# Designing an antibody Fv against a PI3K domain

The target was the PI3K-RBD domain of phosphatidylinositol 3-kinase 3 from Dictyostelium discoideum.

Target sequence: PEFFVIRVHLFKNQTKSLRCANNHTAFSLMTILSEKLKNTTPFDPTQYRFLITGINQYVDPNVPLLSVEYIVEKIKRKGEIDLTMVE

Starting Fv, numbered sequentially along each chain: VH: QITLKESGPTLVKPTQTLTLTCTFSGFSLSTSGMGLSWIRQPPGKALEWLASILSEDNKYNNPSLKSRLTVTKDTSKNQVVLTMTNMDPVDTATYYCARVTFMETFWYGLDIWGQGTLVTVSS VL: DIQMTQSPSSLSTSVGDRVTITCRASQDIDNDLAWYQQKPGKAPKLLIYAASKLESGVASRFSGSGSGTDFTFTISSLQPEDVATYFCQQDDQVPFTFGQGTKLEIK

Backbone model:
């Protein structure tokens, strides 16, 4: 797919849906989130990474999300992709 | 031209299940970054978001109603269906479907709305 | 749930006047706020998204500002066709709540 949607669980029990391009990495998405929140909840994107919600698996910040088998399988089955932002 | 139209019963008895269909044209829910939301407005009152479903099949339900709501889509028919169980007179409202889109990475709003359908819940 | 409180609940002003409506969120929602216009008997129309960005095809007299918890919607010079109810919606987190609305009338 050209794009796919993930749901990210953030600080303060916030969730945001992100529309991700196929070349987005966890770090590039973290940087986009940091820019979005810079005026309200600033954070250093290098200090955080994504945990796949429910299966307790970290995502390598430097690889495209589409290289993660769990995410590819969820896209194929049209399931929900939930990630948690952790320090 | 993009259009959305809600269809379904206009009168429902208490305890019955409401099924509403949103039929749309001019876009496809197989297109990434597209979605549909259901919103209701009781006469003279504030709007209440009920549920959303995206092209990627992500679903969002109002937690206060989540046990009563089911949202599904049929991409081949350009339809989204809302099912709401155990209807009560307080659920009397105009029910709208509306298109949701993303501006690049983030959700930006409900840019196209259907005309709405009034559903009355009464004995 | 995030409560969205609008002020005022109704407003009556003259053509050409500047109109200001505020929306306050019960917690920080970044810029995840939209403004809608709803005329009687019609569906809402999106005017402003991301707190300050004008939707395509919307007149430039409409604007929005703010971030965090305090947001402002402005009509720079009221026109007769602007008679409507205006409301905000946060789309920061589920449930995506609406303000109660501000009814705008012309004297």
């Amino acid at each position: 797919p050209e794009f796919f949607v993930i749901r990210v669980h953030l600080f303060k029990n916030q969730t945001k849906s992100l529309r991700c391009a196929n070349n987005h990495t966890a770090f590039s998405l973290m940087t986009i989130l940091s820019e979005k929140l810079k005026n309200t909840t600033p954070f250093d994107p290098t200090q955080y990474r994504f945990l796949i919600t429910g299966i307790n698996q970290y995502v390598d910040p430097n690889v495209p999300l589409l290289s993660v088998e769990y995410i590819v399988e969820k896209i194929k089955r049209k399931g929900e992709i939930d990630l948690t932002m952790v320090e | 031209q993009i259009t959305l139209k809600e269809s379904g019963p206009t009168l429902v008895k208490p305890t019955q299940t409401l099924t509403l269909t949103c039929t749309f044209s001019g876009f496809s829910l197989s297109t990434s970054g597209m979605g549909l939301s259901w919103i209701r407005q009781p006469p003279g009152k504030a709007l209440e978001w009920l549920a959303s479903i995206l092209s990627e099949d992500n679903k969002y339900n109002n937690p206060s109603l989540k046990s009563r709501l089911t949202v599904t889509k049929d991409t081949s028919k350009n339809q989204v269906v809302l099912t709401m169980t155990n209807m009560d007179p307080v659920d009397t409202a105009t029910y709208y479907c509306a298109r949701v889109t993303f501006m690049e990475t983030f959700w930006y709003g409900l840019d196209i709305w259907g005309q709405g359908t009034l559903v009355t819940v009464s004995s | 749930d995030i409560q969205m409180t609008q002020s005022p609940s109704s407003l009556s002003t003259s053509v050409g006047d500047r109109v200001t409506i505020t929306c306050r969120a019960s917690q920080d929602i970044d810029n995840d706020l939209a403004w809608y216009q709803q005329k009687p008997g019609k569906a809402p129309k999106l005017l402003i998204y991301a707190a300050s960005k004008l939707e395509s095809g919307v007149a430039s007299r409409f604007s929005g500002s703010g971030s965090g918890t305090d947001f402002t919607f402005t009509i720079s010079s009221l026109q007769p066709e602007d008679v409507a109810t205006y409301f905000c919606q946060q789309d920061d987190q589920v449930p995506f709540t609406f303000g109660q609305g501000t009814k705008l009338e012309i004297k």

All structures and binding outcomes here were computed, and none were measured.

1. Heavy-chain S32F+D57Y with light-chain D30H was predicted to diminish binding. In the parent, heavy-chain S32 hydrogen-bonded to the backbone of target F3, heavy-chain D57 lay against target K78, and light-chain D30 formed a salt bridge with target K16. Removing acids beside lysines may have hurt, but the variant had no reliable pose to confirm this. The starting design remained the parent.

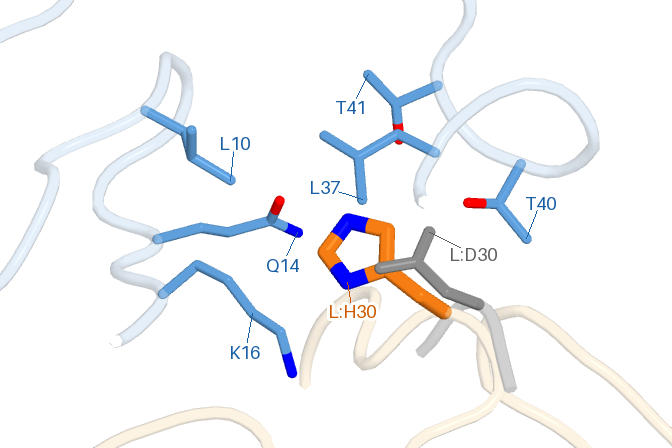
Light-chain D30H, with the old side chain in gray, the new one in orange, and target residues including K16, L37 and T40 in blue. Dashes in these pictures mark polar contacts in a single prediction; the text follows the consensus of the predictions, so the two can differ.

2. Heavy-chain E56M+N58Q+T105D with light-chain N31D was inferior by the score and was dropped. Heavy-chain E56 and N58 had touched target V5, while light-chain N31 hydrogen-bonded to target K36. Heavy-chain T105, in CDR-H3, had rested on target L18 and I32, a hydrophobic patch where aspartate would probably be costly to bury. The new pose was uncertain, and no substitution could be singled out.

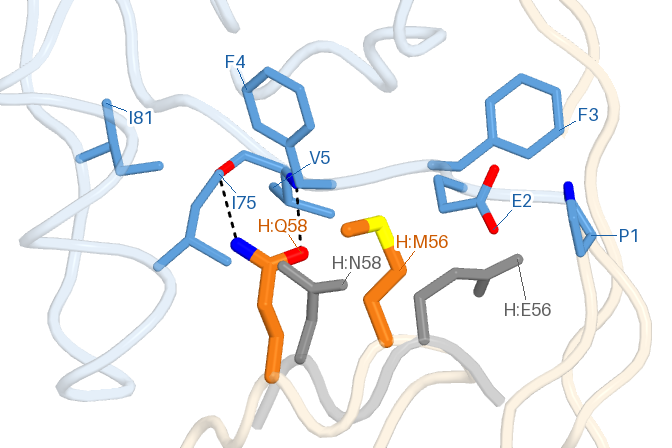
Heavy-chain E56M+N58Q near target F4, V5 and I75, with the parent overlaid on the new pose.

3. With heavy-chain E56V and light-chain D28S+D32Q, predicted binding was greatly reduced, and the parent stayed. Light-chain D32, in CDR-L1, had formed salt bridges with target K16 and K36, and light-chain D28 had contacted target Q14 and T40. Neutral replacements cannot supply the same attraction to lysine, which may explain why no dependable pose emerged, although the heavy-chain change beside target V5 could also have contributed.

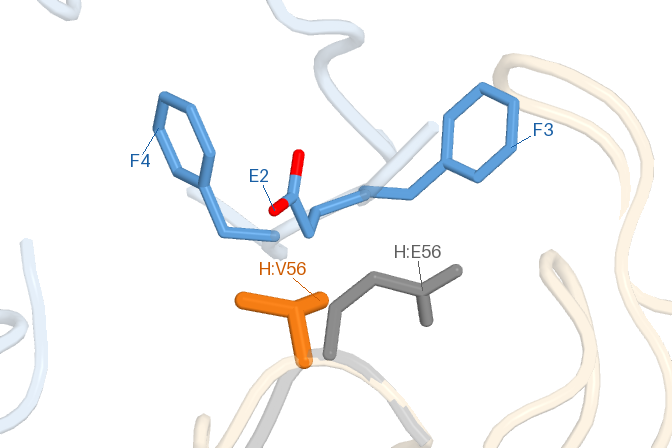
Heavy-chain E56V near target E2, F3 and F4, with the parent overlaid on the new pose.

4. Light-chain V94I left predicted binding essentially unchanged and was not kept. Neither side chain at this CDR-L3 position held a consistent contact with the target, so the extra carbon apparently had little to do. Elsewhere, heavy-chain F106 gained packing against target K16, while heavy-chain E104 lost its backbone hydrogen bond to target R19.

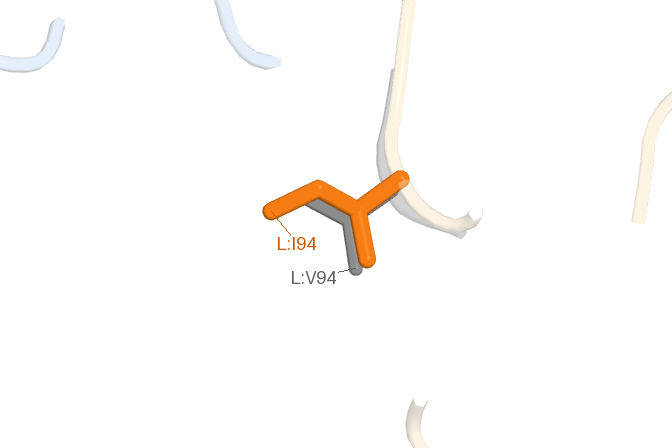
Light-chain V94I, with no target residue close enough to be drawn.

5. Heavy-chain N58Q was predicted to boost binding slightly. The asparagine, in CDR-H2, had touched target V5. Glutamine kept that contact and also reached target E80, probably because it carries the same neutral amide on a longer arm. This variant became the parent.

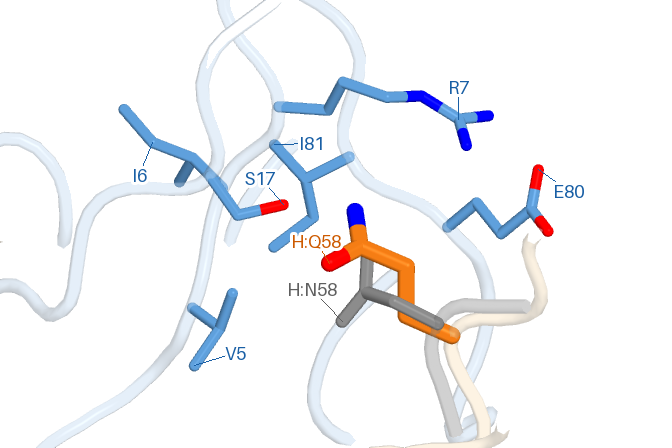
Heavy-chain N58Q with target V5, R7 and E80.

6. Heavy-chain E56N+Q58N+E104D with light-chain Q93N was predicted to destabilize the complex severely, so it was discarded. In the parent, heavy-chain E56 and Q58 met target V5, the backbone of heavy-chain E104 bonded to target R19, and light-chain Q93 lay against target Q14. Every substitution shortened a side chain, and one undid the previous gain. Lost reach is a plausible cause, though the variant could not be placed with confidence.

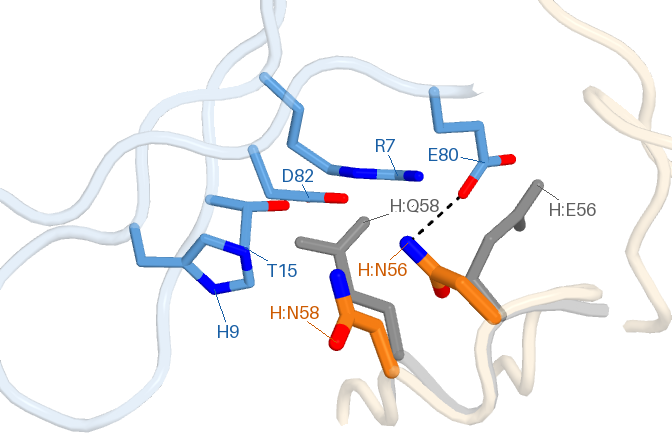
Heavy-chain Q58N+E56N near target R7, E80 and D82, with the parent overlaid on the new pose.

7. Heavy-chain L54F+E56M+W107L with light-chain Q93I improved predicted binding and became the parent. Where heavy-chain E56 had touched target V5, M56 settled against target F4 and I75, nonpolar partners suited to a flexible, uncharged side chain. Heavy-chain F54 and L107 only grazed target V5 and S17, respectively, as their predecessors had, and light-chain I93 kept the contact with target Q14. Heavy-chain S32 traded target F3 for a backbone hydrogen bond to R19, and light-chain D30 lost its salt bridge to target K16. The new hydrophobic packing may have helped, but the gain belonged to the whole set.

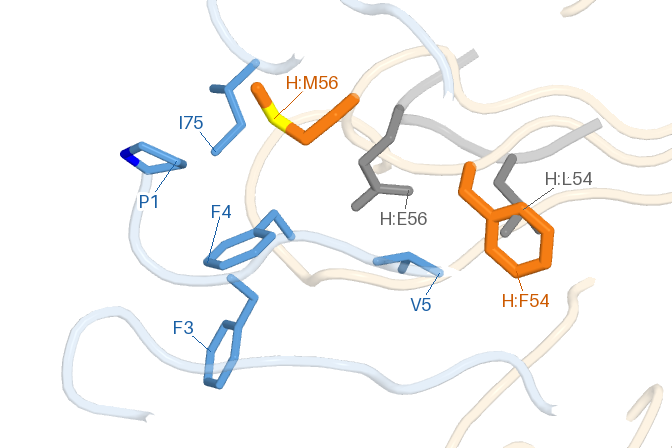
Heavy-chain E56M+L54F with target F4, V5 and I75.

8. Heavy-chain M56L+E104G+T105S was far inferior by the score and was not carried forward. It altered both the methionine on target F4 and I75 and the CDR-H3 stretch whose backbone bonded to target R19. Serine lacks threonine's methyl group, which may have mattered against target L18 and I32, and glycine may have loosened the loop. Without a trustworthy pose, these remained guesses.

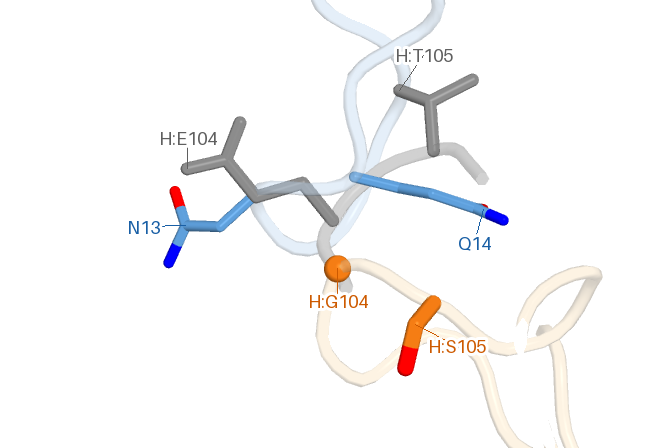
Heavy-chain T105S+E104G near target N13 and Q14, with the parent overlaid on the new pose.

9. Heavy-chain Y60H+E104G was predicted to stabilize the complex slightly, making it the next parent. The smaller histidine in CDR-H2 preserved tyrosine's packing on target R7 and hydrogen bond to target S17. Glycine kept the bond to target R19, which ran through the binder's backbone. Heavy-chain D57 gained a salt bridge with target K78, while heavy-chain M56 lost touch with target I75. The substituted residues' own contacts did not explain the gain.

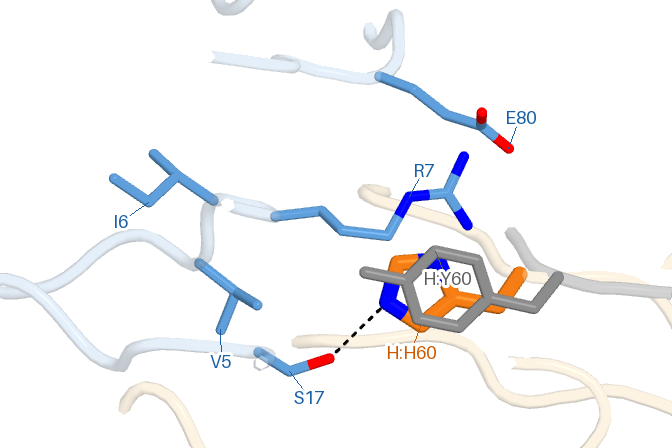
Heavy-chain Y60H with target V5, R7 and S17.

10. Heavy-chain F106Y with light-chain D30W+N31Q+V94T sharply reduced predicted binding, leaving the parent in place. Heavy-chain F106 had nestled among target K16, L18, I32, L33 and K36, where an added hydroxyl might be hard to accommodate. Light-chain D30 and N31 had held target K36 through a salt bridge and a hydrogen bond, while light-chain V94 was peripheral. Disturbed packing or lost charge pairing could account for the result, but the new pose was too uncertain to tell.

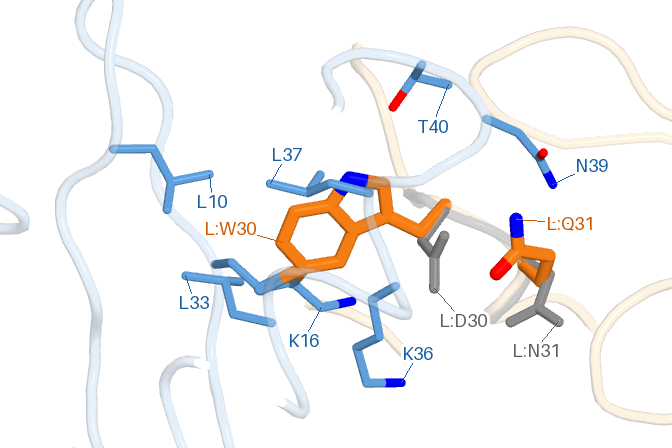
Light-chain D30W+N31Q near target K16, K36 and T40, with the parent overlaid on the new pose.

11. Heavy-chain F54L+S55Y+M56Y with light-chain D32Y was predicted to diminish binding greatly and was set aside. The heavy-chain positions had faced target P1, F3, F4 and V5, where adjacent tyrosines may have been too bulky. As in variant 3, light-chain D32 lost the charge that paired with target K16 and K36. Again, other substitutions and an unreliable pose obscured the cause.

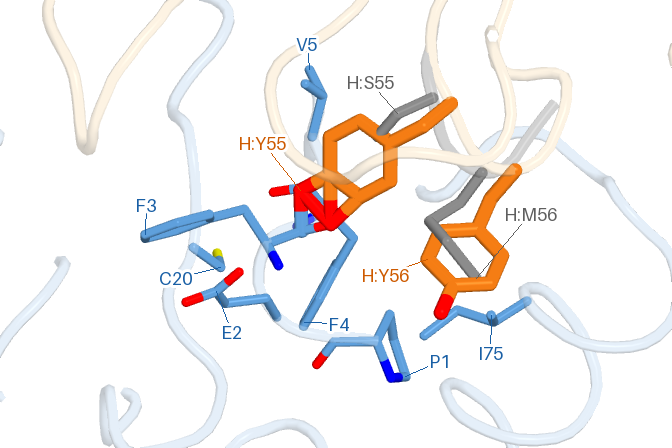
Heavy-chain M56Y+S55Y with target P1, F3, F4 and V5.

12. Heavy-chain H60Y was far inferior by the score, so histidine stayed. H60 had contacted target R7 and S17, and restoring tyrosine left no convincing pose, even though tyrosine had made those same contacts earlier. This variant differed from variant 7 only by heavy-chain E104G, suggesting that Y60 was tolerated with E104 but poorly with G104, a pairing also present in variant 8. The contacts did not reveal why.

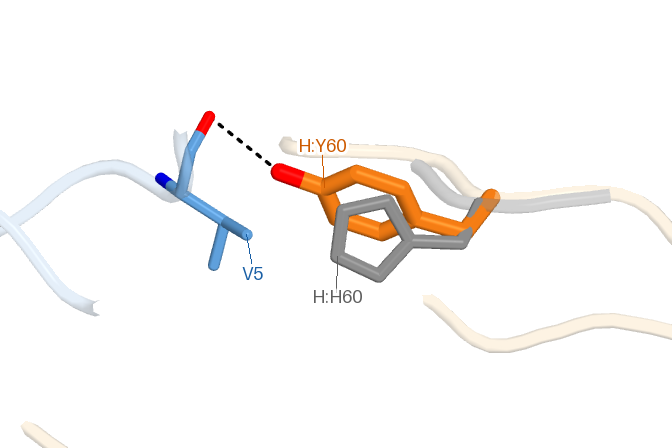
Heavy-chain H60Y near target V5, with the parent overlaid on the new pose.

13. Heavy-chain Q58N+H60Y+L107W with light-chain I93Q was predicted to destabilize the complex strongly and was dropped. These substitutions restored starting residues at positions that touched target V5, R7, S17 and Q14. No firm pose was found. The variant again paired heavy-chain Y60 with G104, so it said little about the other reversions.

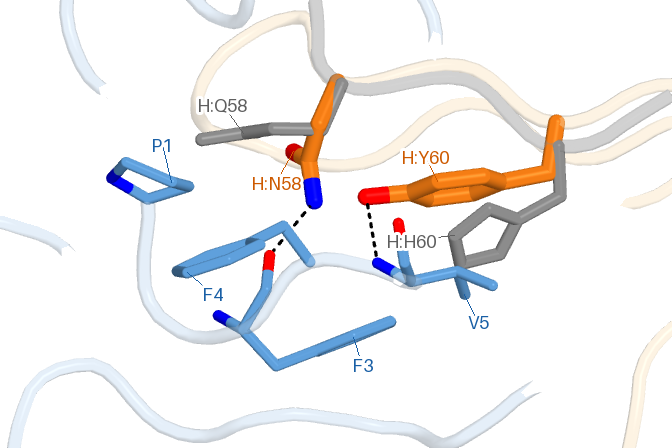
Heavy-chain H60Y+Q58N near target F3, F4 and V5, with the parent overlaid on the new pose.

14. With heavy-chain S32E+H60S and light-chain V94D, predicted binding was improved, and the variant was kept. Heavy-chain E32, in CDR-H1, only brushed target F3 and R19, without the earlier backbone bond. Heavy-chain S60 lost the bond to target S17 and skimmed R7, while light-chain D94 made marginal contact with target T15. Light-chain Q27 and D28 also lost polar contacts around target K12 and Q14. The new acids might complement the target's basic surface at longer range, but direct contacts did not explain the gain.

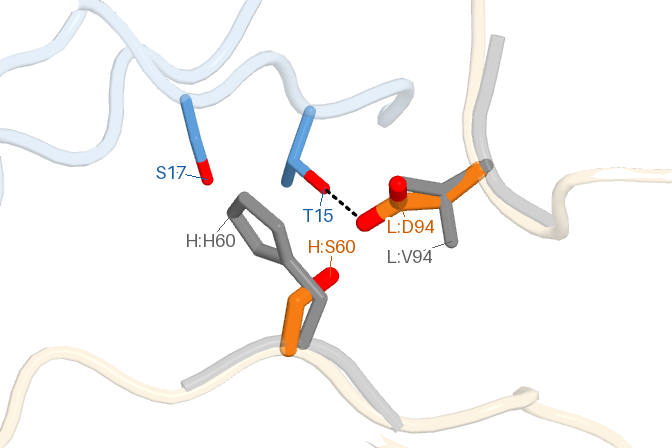
Heavy-chain H60S and light-chain V94D near target T15 and S17, with the parent overlaid on the new pose.

Variant 14 was the best design overall, far superior to the start by the score. It carried heavy-chain S32E+L54F+E56M+N58Q+Y60S+E104G+W107L and light-chain Q93I+V94D, and its interface was predicted with confidence.

Final Fv: VH: QITLKESGPTLVKPTQTLTLTCTFSGFSLSTEGMGLSWIRQPPGKALEWLASIFSMDQKSNNPSLKSRLTVTKDTSKNQVVLTMTNMDPVDTATYYCARVTFMGTFLYGLDIWGQGTLVTVSS VL: DIQMTQSPSSLSTSVGDRVTITCRASQDIDNDLAWYQQKPGKAPKLLIYAASKLESGVASRFSGSGSGTDFTFTISSLQPEDVATYFCQQDDIDPFTFGQGTKLEIK

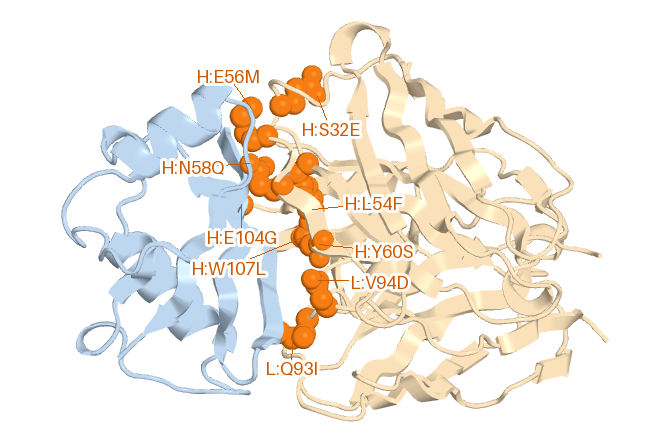
The final complex, with the target in pale blue, the binder in pale orange, and side chains that differ from the start as orange spheres.

For this target, the predictions favored a hydrophobic CDR-H3 anchor. Heavy-chain F106 sat on target L18, I32 and L33, heavy-chain T105 packed alongside it, and heavy-chain F102 covered target V5 and R19. The backbone at heavy-chain positions 104 and 105 bonded to target R19. In CDR-H2, the favored design placed heavy-chain F54 and the long, neutral Q58 on target V5, nonpolar M56 on target I75, and acidic D57 beside target K78. The light chain supplied negative charge, with D32 pairing with target K16 and K36 and D92 with target K16, while its I93 rested on target Q14.

The predictions disfavored heavy-chain Y60 together with G104, whereas the smaller histidine or serine was accommodated. They also went against variants that removed CDR-L1 acids or replaced heavy-chain T105 or F106 with more polar residues, although those substitutions were only ever tried alongside others.